Client: A tyrosine on a helix stands out in this site on a GyrI-like domain-containing protein from unclassified Oceanotoga. The binder is a nanobody, numbered sequentially rather than by an antibody scheme.

Target: MNMSPKFVRLESFNVLGFRYFGKNENNEISDLWTKFHLEIKKYKEFINKDKIGLCSKANINGDFEYICGIILNEEEKIDLKNMVSKKVISNDYIVFKHVGKVEKLDKTYEEIKKWFINSKVNFDDDYDFEYYGKGYKNDEDDSVIYIYYPIKNEDVLD

Starting nanobody: QVQLVQSGGGLVQAGGSLRLSCAASVRSLSGVSLGWYRQAPGKQRELVADITSDGSTDYADSGKGRFTISRDNAKNTVYLQMNRLKPEDTAVYYCHAFGRYRNRINAWGQGTQVTVSS

A model of the two together, with the target as the first chain:
């Protein structure tokens, strides 16, 4: 399958949600999303906002930070007692489209890896995120998730 | 801490064979693809072979038909069987583990020298 990713620039934004730190060996991220969905539906003004899964680079021990949440623009200063807020700085991204069920995300990530190897584009592996927008259709074959990788336009390894 | 420990390699005459091994210090390779790359002096690192989490393989043209990648998930180990070696196969070989969803890993082995003499 030939991927056709897009290059975009995003202004800074905040992610408001639940945080996990660890290795995800026991499906902790799936449990985190479940808890987040139960909590966020208590807030009618936020329930329909697009969702994001923000993932850091793993440390030397294989532990990484994952935040599932809603996207707030920089001017939206909202603080909910049981949630964290994390700023994502302005950056350039390459964006890949995943079509299908969430369980097939590993296949999509393997295809993205091959794309980077063949393209000489070097991504900044400091973080990446999954964007769950209007095309996301929980566990349907035509569901859409977008996957954003920050890129280093001026740090040329290509 | 995730470590990929490589073994095998060394000096071999053209036409010979070598088997490279790479063991990962992880609990599971679920969702993890494994690959072998090589780098000759003055050249960029290039893919040699890749094996996905579901066992599908992909080979660079330079080793297709001569090299076989395999994985043993019970031992968290990936192998590269290299047959009919040529002097142009001389390089440092690196294993690589990559996962993003079930296991988040992006790790390289320490490298192993393969030298093929004529």
């Amino acid at each position: 399958m030939n991927m056709s990713p897009k290059f975009v620039r995003l202004e800074s934004f905040n992610v408001l949600g639940f945080r996990y730190f660890g290795k995800n060996e026991n499906n902790e991220i799936s449990d985190l999303w479940t808890k987040f969905h139960l909590e966020i539906k208590k807030y009618k003004e936020f329930i329909n906002k697009d969702k994001i899964g923000l993932c850091s680079k793993a440390n030397i021990n294989g532990d990484f930070e994952y935040i599932c949440g809603i996207i707030l623009n920089e001017e939206e200063k909202i603080d909910l007692k049981n949630m964290v807020s994390k700023k994502v700085i302005s950056n350039d991204y390459i964006v890949f489209k995943h079509v299908g069920k969430v369980e097939k995300l590993d296949k999509t990530y393997e295809e993205i890896k091959k794309w980077f190897i063949n393209s000489k584009v070097n991504f900044d592996d400091d973080y990446d995120f999954e964007y769950y927008g209007k095309g996301y259709k929980n566990d349907e074959d035509d569901s859409v998730i977008y996957i954003y990788y920050p890129i280093k336009n001026e740090d040329v390894l290509d | 801490q995730v470590q990929l420990v490589q073994s095998g390699g060394g000096l071999v005459q053209a036409g010979g064979s070598l088997r490279l091994s790479c063991a990962a210090s992880v609990r599971s390779l679920s969702g993890v693809s494994l690959g072998w790359y090589r780098q000759a002096p003055g050249k960029q690192r290039e893919l040699v072979a890749d094996i996905t989490s579901d066992g599908s393989t992909d080979y660079a043209d330079s080793g297709k038909g001569r090299f076989t990648i395999s994985r043993d998930n019970a031992k968290n180990t990936v192998y590269l069987q290299m047959n009919r070696l040529k002097p142009e196969d001389t390089a440092v070989y690196y294993c690589h583990a990559f996962g993003r969803y079930r296991n988040r890993i992006n790790a390289w082995g320490q490298g192993t020298q393969v030298t093929v003499s004529s």

How do they meet?

Consultant: That tyrosine, target Tyr109, lies against binder Phe98, Arg100 and Tyr101 in CDR3, while CDR1 and CDR2 reach target Glu110 and Lys113. All structures and outcomes here are computed rather than measured, and may be mistaken. Each step makes replacements in the parent, the best binder so far.

Client: What about Gly31→Ala + Phe98→Trp? In CDR1, Gly31 grazes target Asp106 and Glu110; Phe98 rests on target Tyr109 and Lys113.

Consultant: The pair is predicted to improve binding and is carried forward. Trp98 hydrogen-bonds to the target's Tyr109 backbone and lies against its Lys113 and Phe123, while Ala31 makes no lasting contact. The larger ring and its NH donor plausibly help, though neither replacement is tested alone.

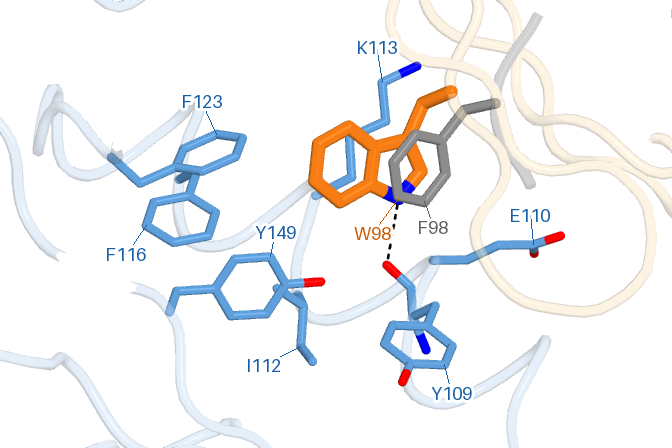
Phe98→Trp, old side chain gray and new orange, with target residues including Tyr109, Lys113 and Phe123 in blue. Here and below, any dashes link polar atoms that lie close in one sampled model; only those that persist from model to model count as bonds in the text.

Client: And Gly35→Val + Arg104→Phe? Gly35 in CDR1 has no stable contact. Arg104 in CDR3 touches target Cys55 and Phe64, bonds to the Ser56 backbone and forms a salt bridge with Asp128.

Consultant: The calculation strongly disfavors this, and no reliable pose emerges. Phenylalanine cannot keep the salt bridge, and valine might crowd the nanobody itself.

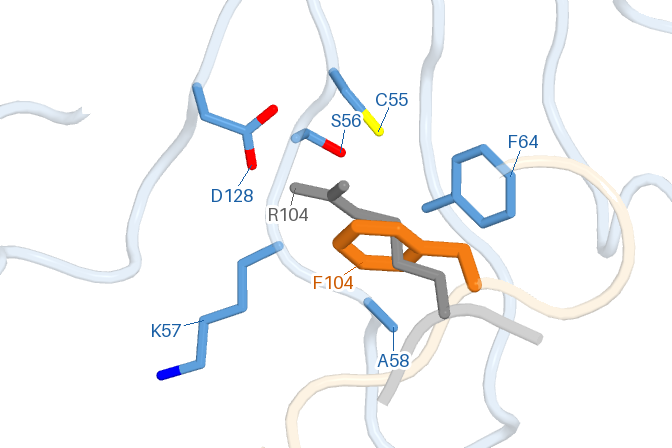
Arg104→Phe beside target Cys55, Ser56, Phe64 and Asp128.

Client: How does Arg27→Ser + Gly35→Ile fare? Arg27 in CDR1 leans on target Gly62, while Gly35 has no regular partner.

Consultant: It is expected to reduce affinity sharply, with no trustworthy placement. Both variants with a branched residue at binder position 35 lose the pose, hinting at limited room, but each carries another replacement.

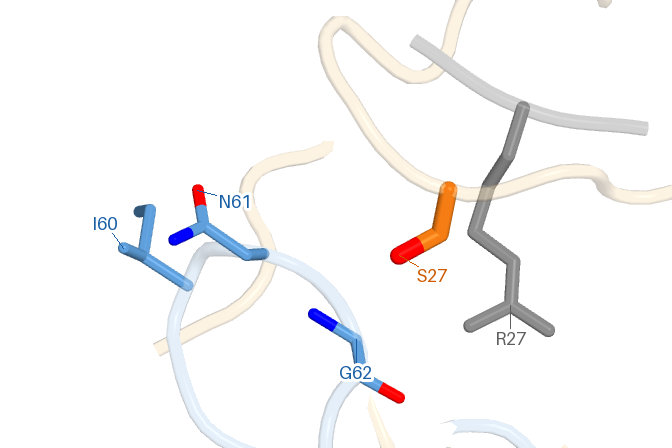
Arg27→Ser near target Ile60, Asn61 and Gly62.

Client: Consider Arg100→Gly + Asn103→Glu, in CDR3. Arg100 lies on target Tyr109 and pairs with Asp125 and Asp128; Asn103 has no lasting contact.

Consultant: This underperforms badly in silico, leaving the pose uncertain. Removing a positive charge and adding a negative one probably suits those target aspartates poorly.

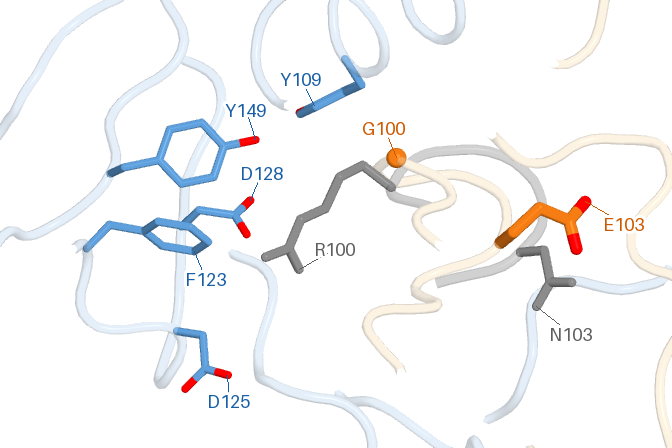
Arg100→Gly + Asn103→Glu with target Tyr109, Asp125 and Asp128.

Client: What of Asp54→Glu + Arg100→Leu? Asp54 in CDR2 lacks a steady partner, and Arg100 has the contacts just described.

Consultant: It is predicted to impair binding severely, again without a dependable pose. Leucine offers bulk but no charge, so the missing salt bridges are a likely cause.

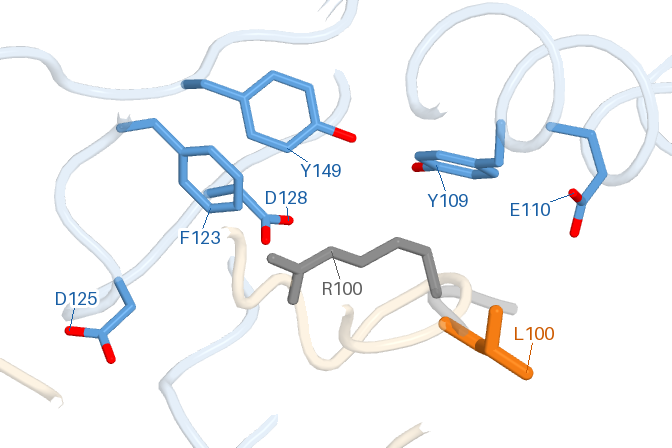
Arg100→Leu with target Tyr109, Asp125 and Asp128.

Client: And Asp50→Glu + Ser53→Tyr, in CDR2? Asp50 pairs with target Lys113, and Ser53 brushes target Glu110.

Consultant: This is expected to enhance affinity greatly and becomes the parent. Glu50 keeps the salt bridge, despite sitting near the like-charged target Glu110. Tyr53 spreads over target Asp106 and Glu110, so broader coverage of the helix may contribute, as may glutamate's longer reach.

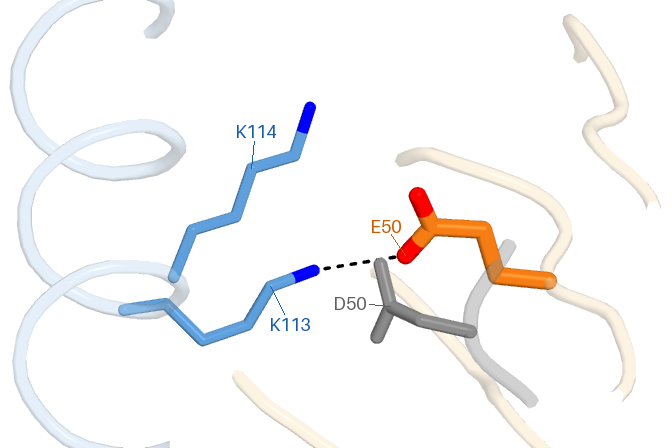
Asp50→Glu beside target Lys113 and Lys114.

Client: How about Ser33→Thr + Arg104→Gly? Ser33 in CDR1 hydrogen-bonds to target Glu110; Arg104 engages target Cys55, Ser56, Phe64 and Asp128.

Consultant: It underperforms the parent in silico. Thr33 keeps the hydrogen bond, and Gly104 makes a backbone bond to target Ala58. That probably cannot make up for arginine's packing and salt bridge.

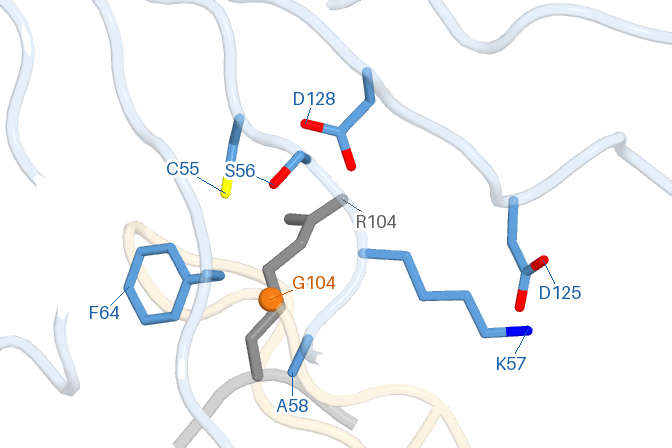
Arg104→Gly with target Cys55, Ser56, Ala58 and Asp128.

Client: Take Glu50→Asp + Arg100→Trp. Glu50 pairs with target Lys113, and Arg100 still meets target Tyr109, Asp125 and Asp128.

Consultant: That is heavily disfavored by the calculation. Asp50 retains its salt bridge, and Trp100 bonds to target Tyr109 while also touching Asp128 and Tyr149. Aromatic packing seems a poor substitute for charge here, though shortening binder residue 50 may also cost something.

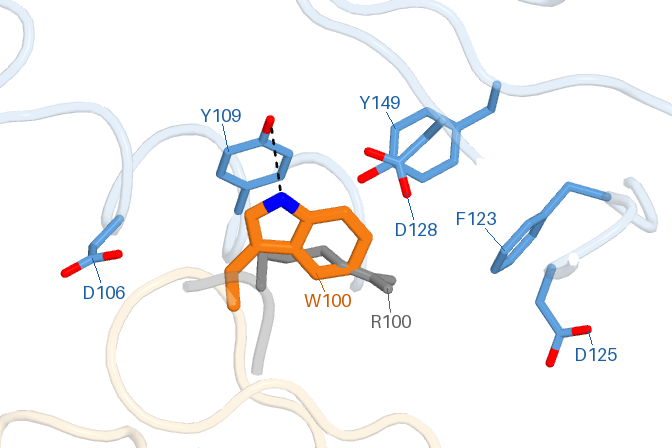
Arg100→Trp among target Tyr109, Asp128 and Tyr149.

Client: What happens with Tyr101→Ser + Asn103→Gly? Tyr101 rests against target Leu105, and Asn103 remains unengaged.

Consultant: This step outperforms the parent in silico and replaces it. The Ser101 backbone bonds to target Asn24, and Gly103 skims target Cys55, Ser56, Ala58 and Phe64. Binder Arg104 now bonds to the backbones of target Asp124, Asp125 and Tyr127, keeping its bridge to Asp128. Smaller residues may let CDR3 settle differently.

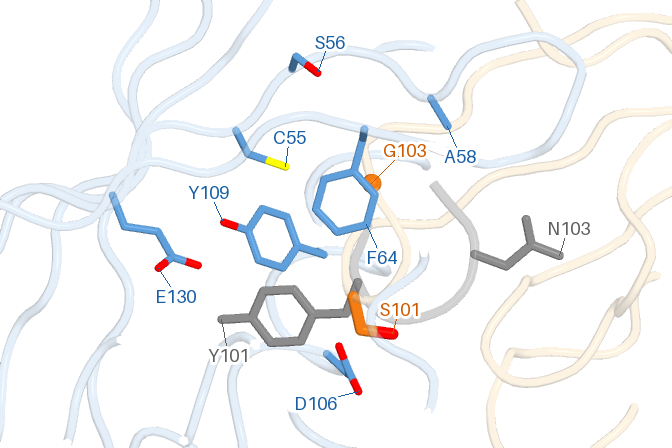
Tyr101→Ser + Asn103→Gly with target Cys55, Ala58, Phe64 and Tyr109.

Client: And Gly103→Met + Ile105→Leu? Gly103 has those light contacts, and Ile105, also in CDR3, just reaches target Ala58.

Consultant: Expect much reduced affinity, by this prediction. Neither new residue holds a target contact, and binder Arg100 loses its packing against target Asp128. The loop may need glycine's flexibility, but the contacts do not settle that.

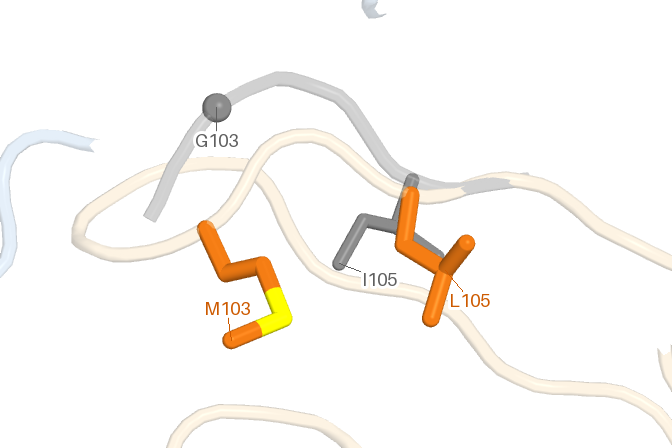
Gly103→Met + Ile105→Leu, with the old binder laid onto the new pose and no target residue close enough to draw.

Client: What about Arg102→Asn + Arg104→Asp? Arg102 in CDR3 bonds to target Asn24 and touches Glu25. Arg104 has its backbone bonds and the bridge to target Asp128.

Consultant: The pair is predicted to impair binding greatly, and no credible pose results. Aspartate at binder position 104 would face target aspartates, making repulsion a likely factor.

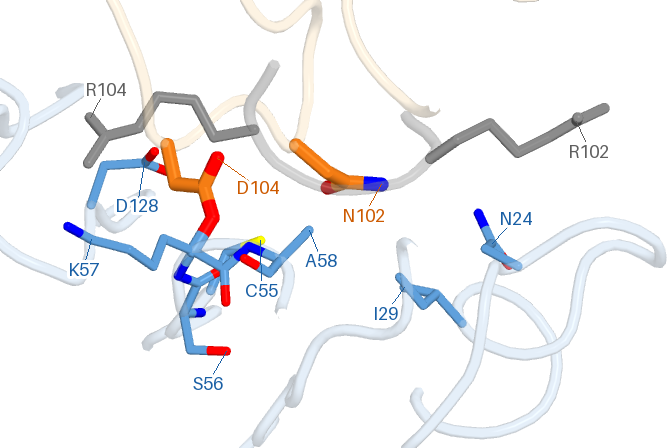
Arg102→Asn + Arg104→Asp with target Asn24, Ser56 and Asp128.

Client: Consider Tyr53→His + Arg104→Lys. Tyr53 covers target Asp106, Lys107 and Glu110 and bonds to the Lys107 backbone; Arg104 is engaged as before.

Consultant: It underperforms by a wide margin in silico. His53 loses steady contact. Lys104 still pairs with target Asp128 but lacks the bonds to Asp124, Asp125 and Tyr127. Charge alone may be insufficient, although the loss at the helix could matter equally.

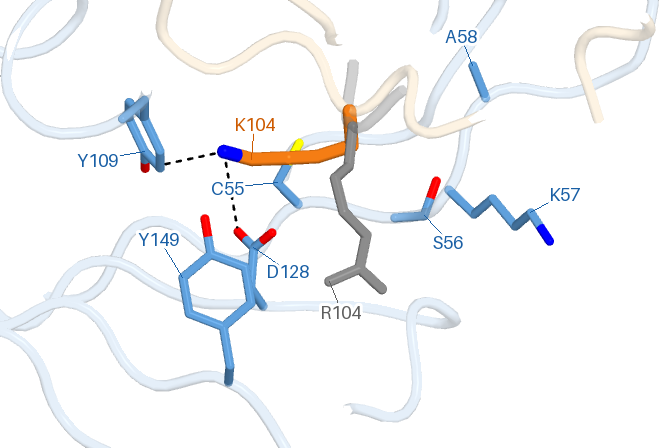
Arg104→Lys near target Ala58, Tyr109 and Asp128.

Client: How does Arg102→Leu + Asn106→Gly do? Arg102 meets target Asn24 and Glu25, and binder Asn106, in CDR3, sits against target Phe123.

Consultant: The calculation disfavors it strongly and cannot place it reliably. Leucine has no side-chain hydrogen-bond donor, and glycine gives up packing and may loosen the loop. Either could be responsible.

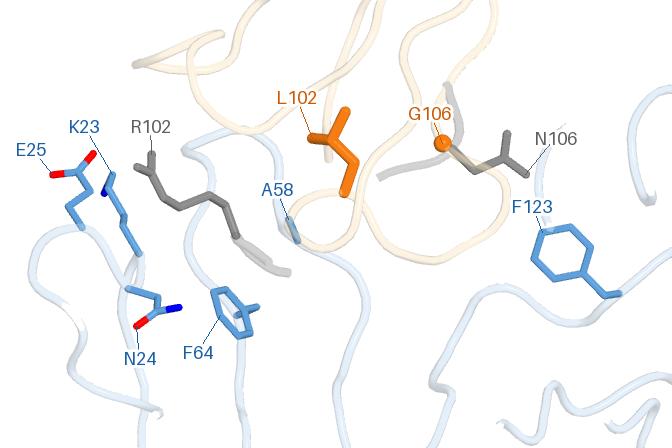
Arg102→Leu + Asn106→Gly, laid onto the earlier design's pose, with target Asn24, Glu25 and Phe123.

Client: And Arg27→Tyr + Arg102→Tyr? Arg27 now has no persistent contact, while Arg102 lies along target Asn24 and Glu25.

Consultant: This is expected to reduce affinity. Tyr27 finds no partner, and Tyr102 only grazes target Lys23, Asn24 and Phe64. Arginine's reach and hydrogen bonding probably suit this polar loop better.

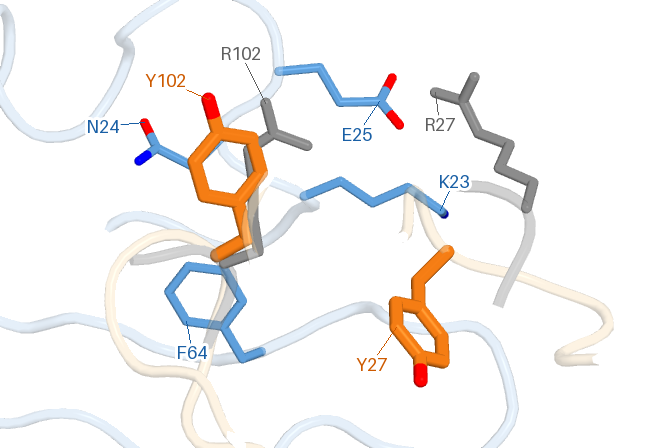
Arg27→Tyr + Arg102→Tyr with target Lys23, Asn24, Glu25 and Phe64.

Client: What of Tyr53→Phe + Arg104→Gly? Tyr53 bonds to the target's Lys107 backbone, and Arg104 holds target Asp128 and the nearby backbone.

Consultant: Binding is predicted to be severely impaired, with the pose unresolved. Both the hydroxyl and the guanidinium group are gone. Arg104→Gly accompanies a milder loss in its earlier step, so the hydroxyl or arginine's changed surroundings may explain the difference.

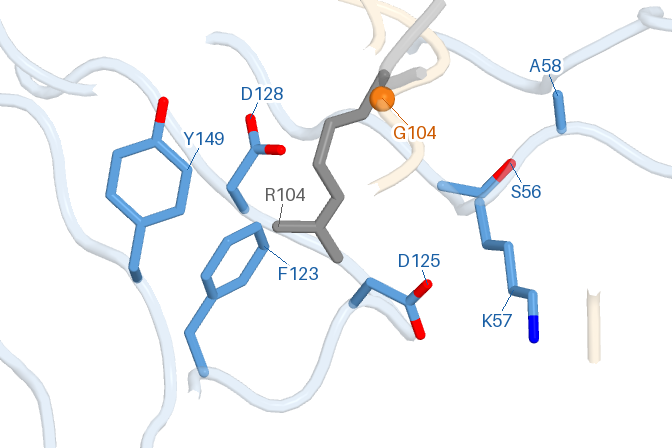
Arg104→Gly with target Phe123, Asp125 and Asp128.

Client: Take Tyr53→Lys + Ser101→Ile. Tyr53 lies across target Asp106, Lys107 and Glu110, and the Ser101 backbone bonds to target Asn24.

Consultant: In silico, it greatly underperforms. Ile101 preserves the backbone bond, while Lys53 forms a salt bridge with target Asp106 but gives up the other helix contacts. A charge pair may not replace the ring's coverage, though isoleucine's bulk could also interfere.

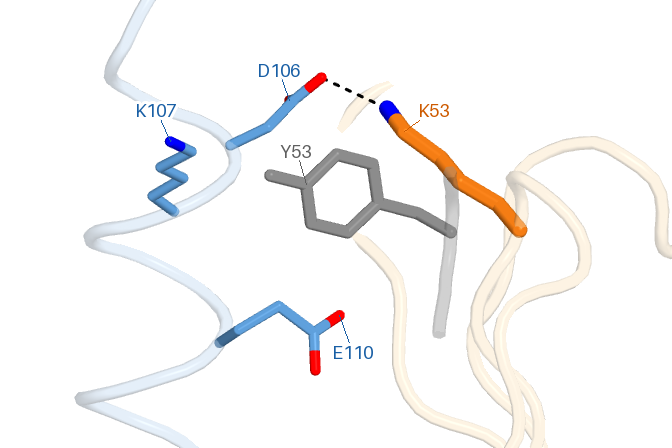
Tyr53→Lys beside target Asp106, Lys107 and Glu110.

Client: How about Arg27→His + Trp98→Tyr? Arg27 is unengaged; Trp98 bonds to the target's Tyr109 backbone and nestles against its Ile112, Lys113 and Phe123.

Consultant: It is strongly disfavored by the calculation. His27 gains a hydrogen bond to target Glu25. Tyr98 keeps the backbone bond and adds one to target Tyr149, but loses Ile112 and Phe123. That hydrophobic packing may be worth more than the added polar contacts.

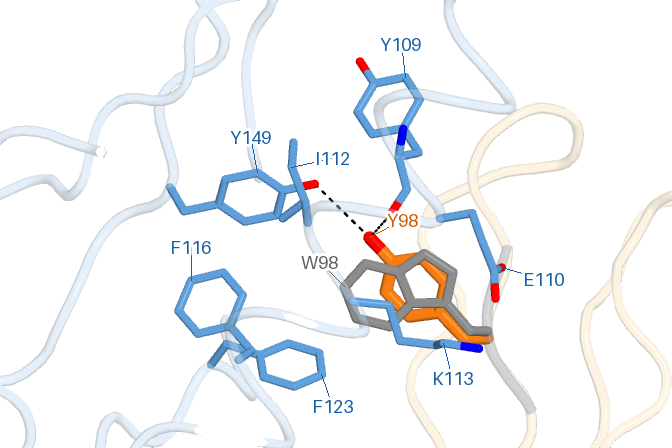
Trp98→Tyr among target Tyr109, Ile112, Phe123 and Tyr149.

Client: Which design comes out best overall?

Consultant: The one carrying Gly31→Ala + Asp50→Glu + Ser53→Tyr + Phe98→Trp + Tyr101→Ser + Asn103→Gly. It is predicted to bind far better than the starting nanobody, and its interface is modelled with confidence.

Final nanobody: QVQLVQSGGGLVQAGGSLRLSCAASVRSLSAVSLGWYRQAPGKQRELVAEITYDGSTDYADSGKGRFTISRDNAKNTVYLQMNRLKPEDTAVYYCHAWGRSRGRINAWGQGTQVTVSS

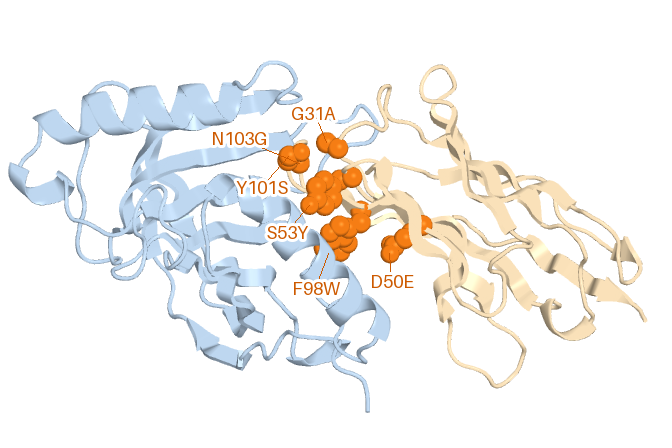
The whole final complex, target pale blue and binder pale orange, with side chains that differ from the start as orange spheres.

Client: So what does this target want from a binder?

Consultant: Replacements come in pairs, so individual roles remain inferences. Along the target's helix, the predictions favor large aromatics that donate hydrogen bonds: binder Trp98 against target Ile112, Lys113 and Phe123, and binder Tyr53 across target Asp106, Lys107 and Glu110. Binder Glu50 supplies an acidic partner for target Lys113.

In CDR3, they favor arginines at 100 and 104 for the acidic patch around target Asp128, and another at 102 for target Asn24 and Glu25, with small residues at 101 and 103 between them. They disfavor variants that remove those arginines, bring acidic residues toward that patch, swap out Tyr53 or Trp98, or put bulk at binder positions 35 or 103.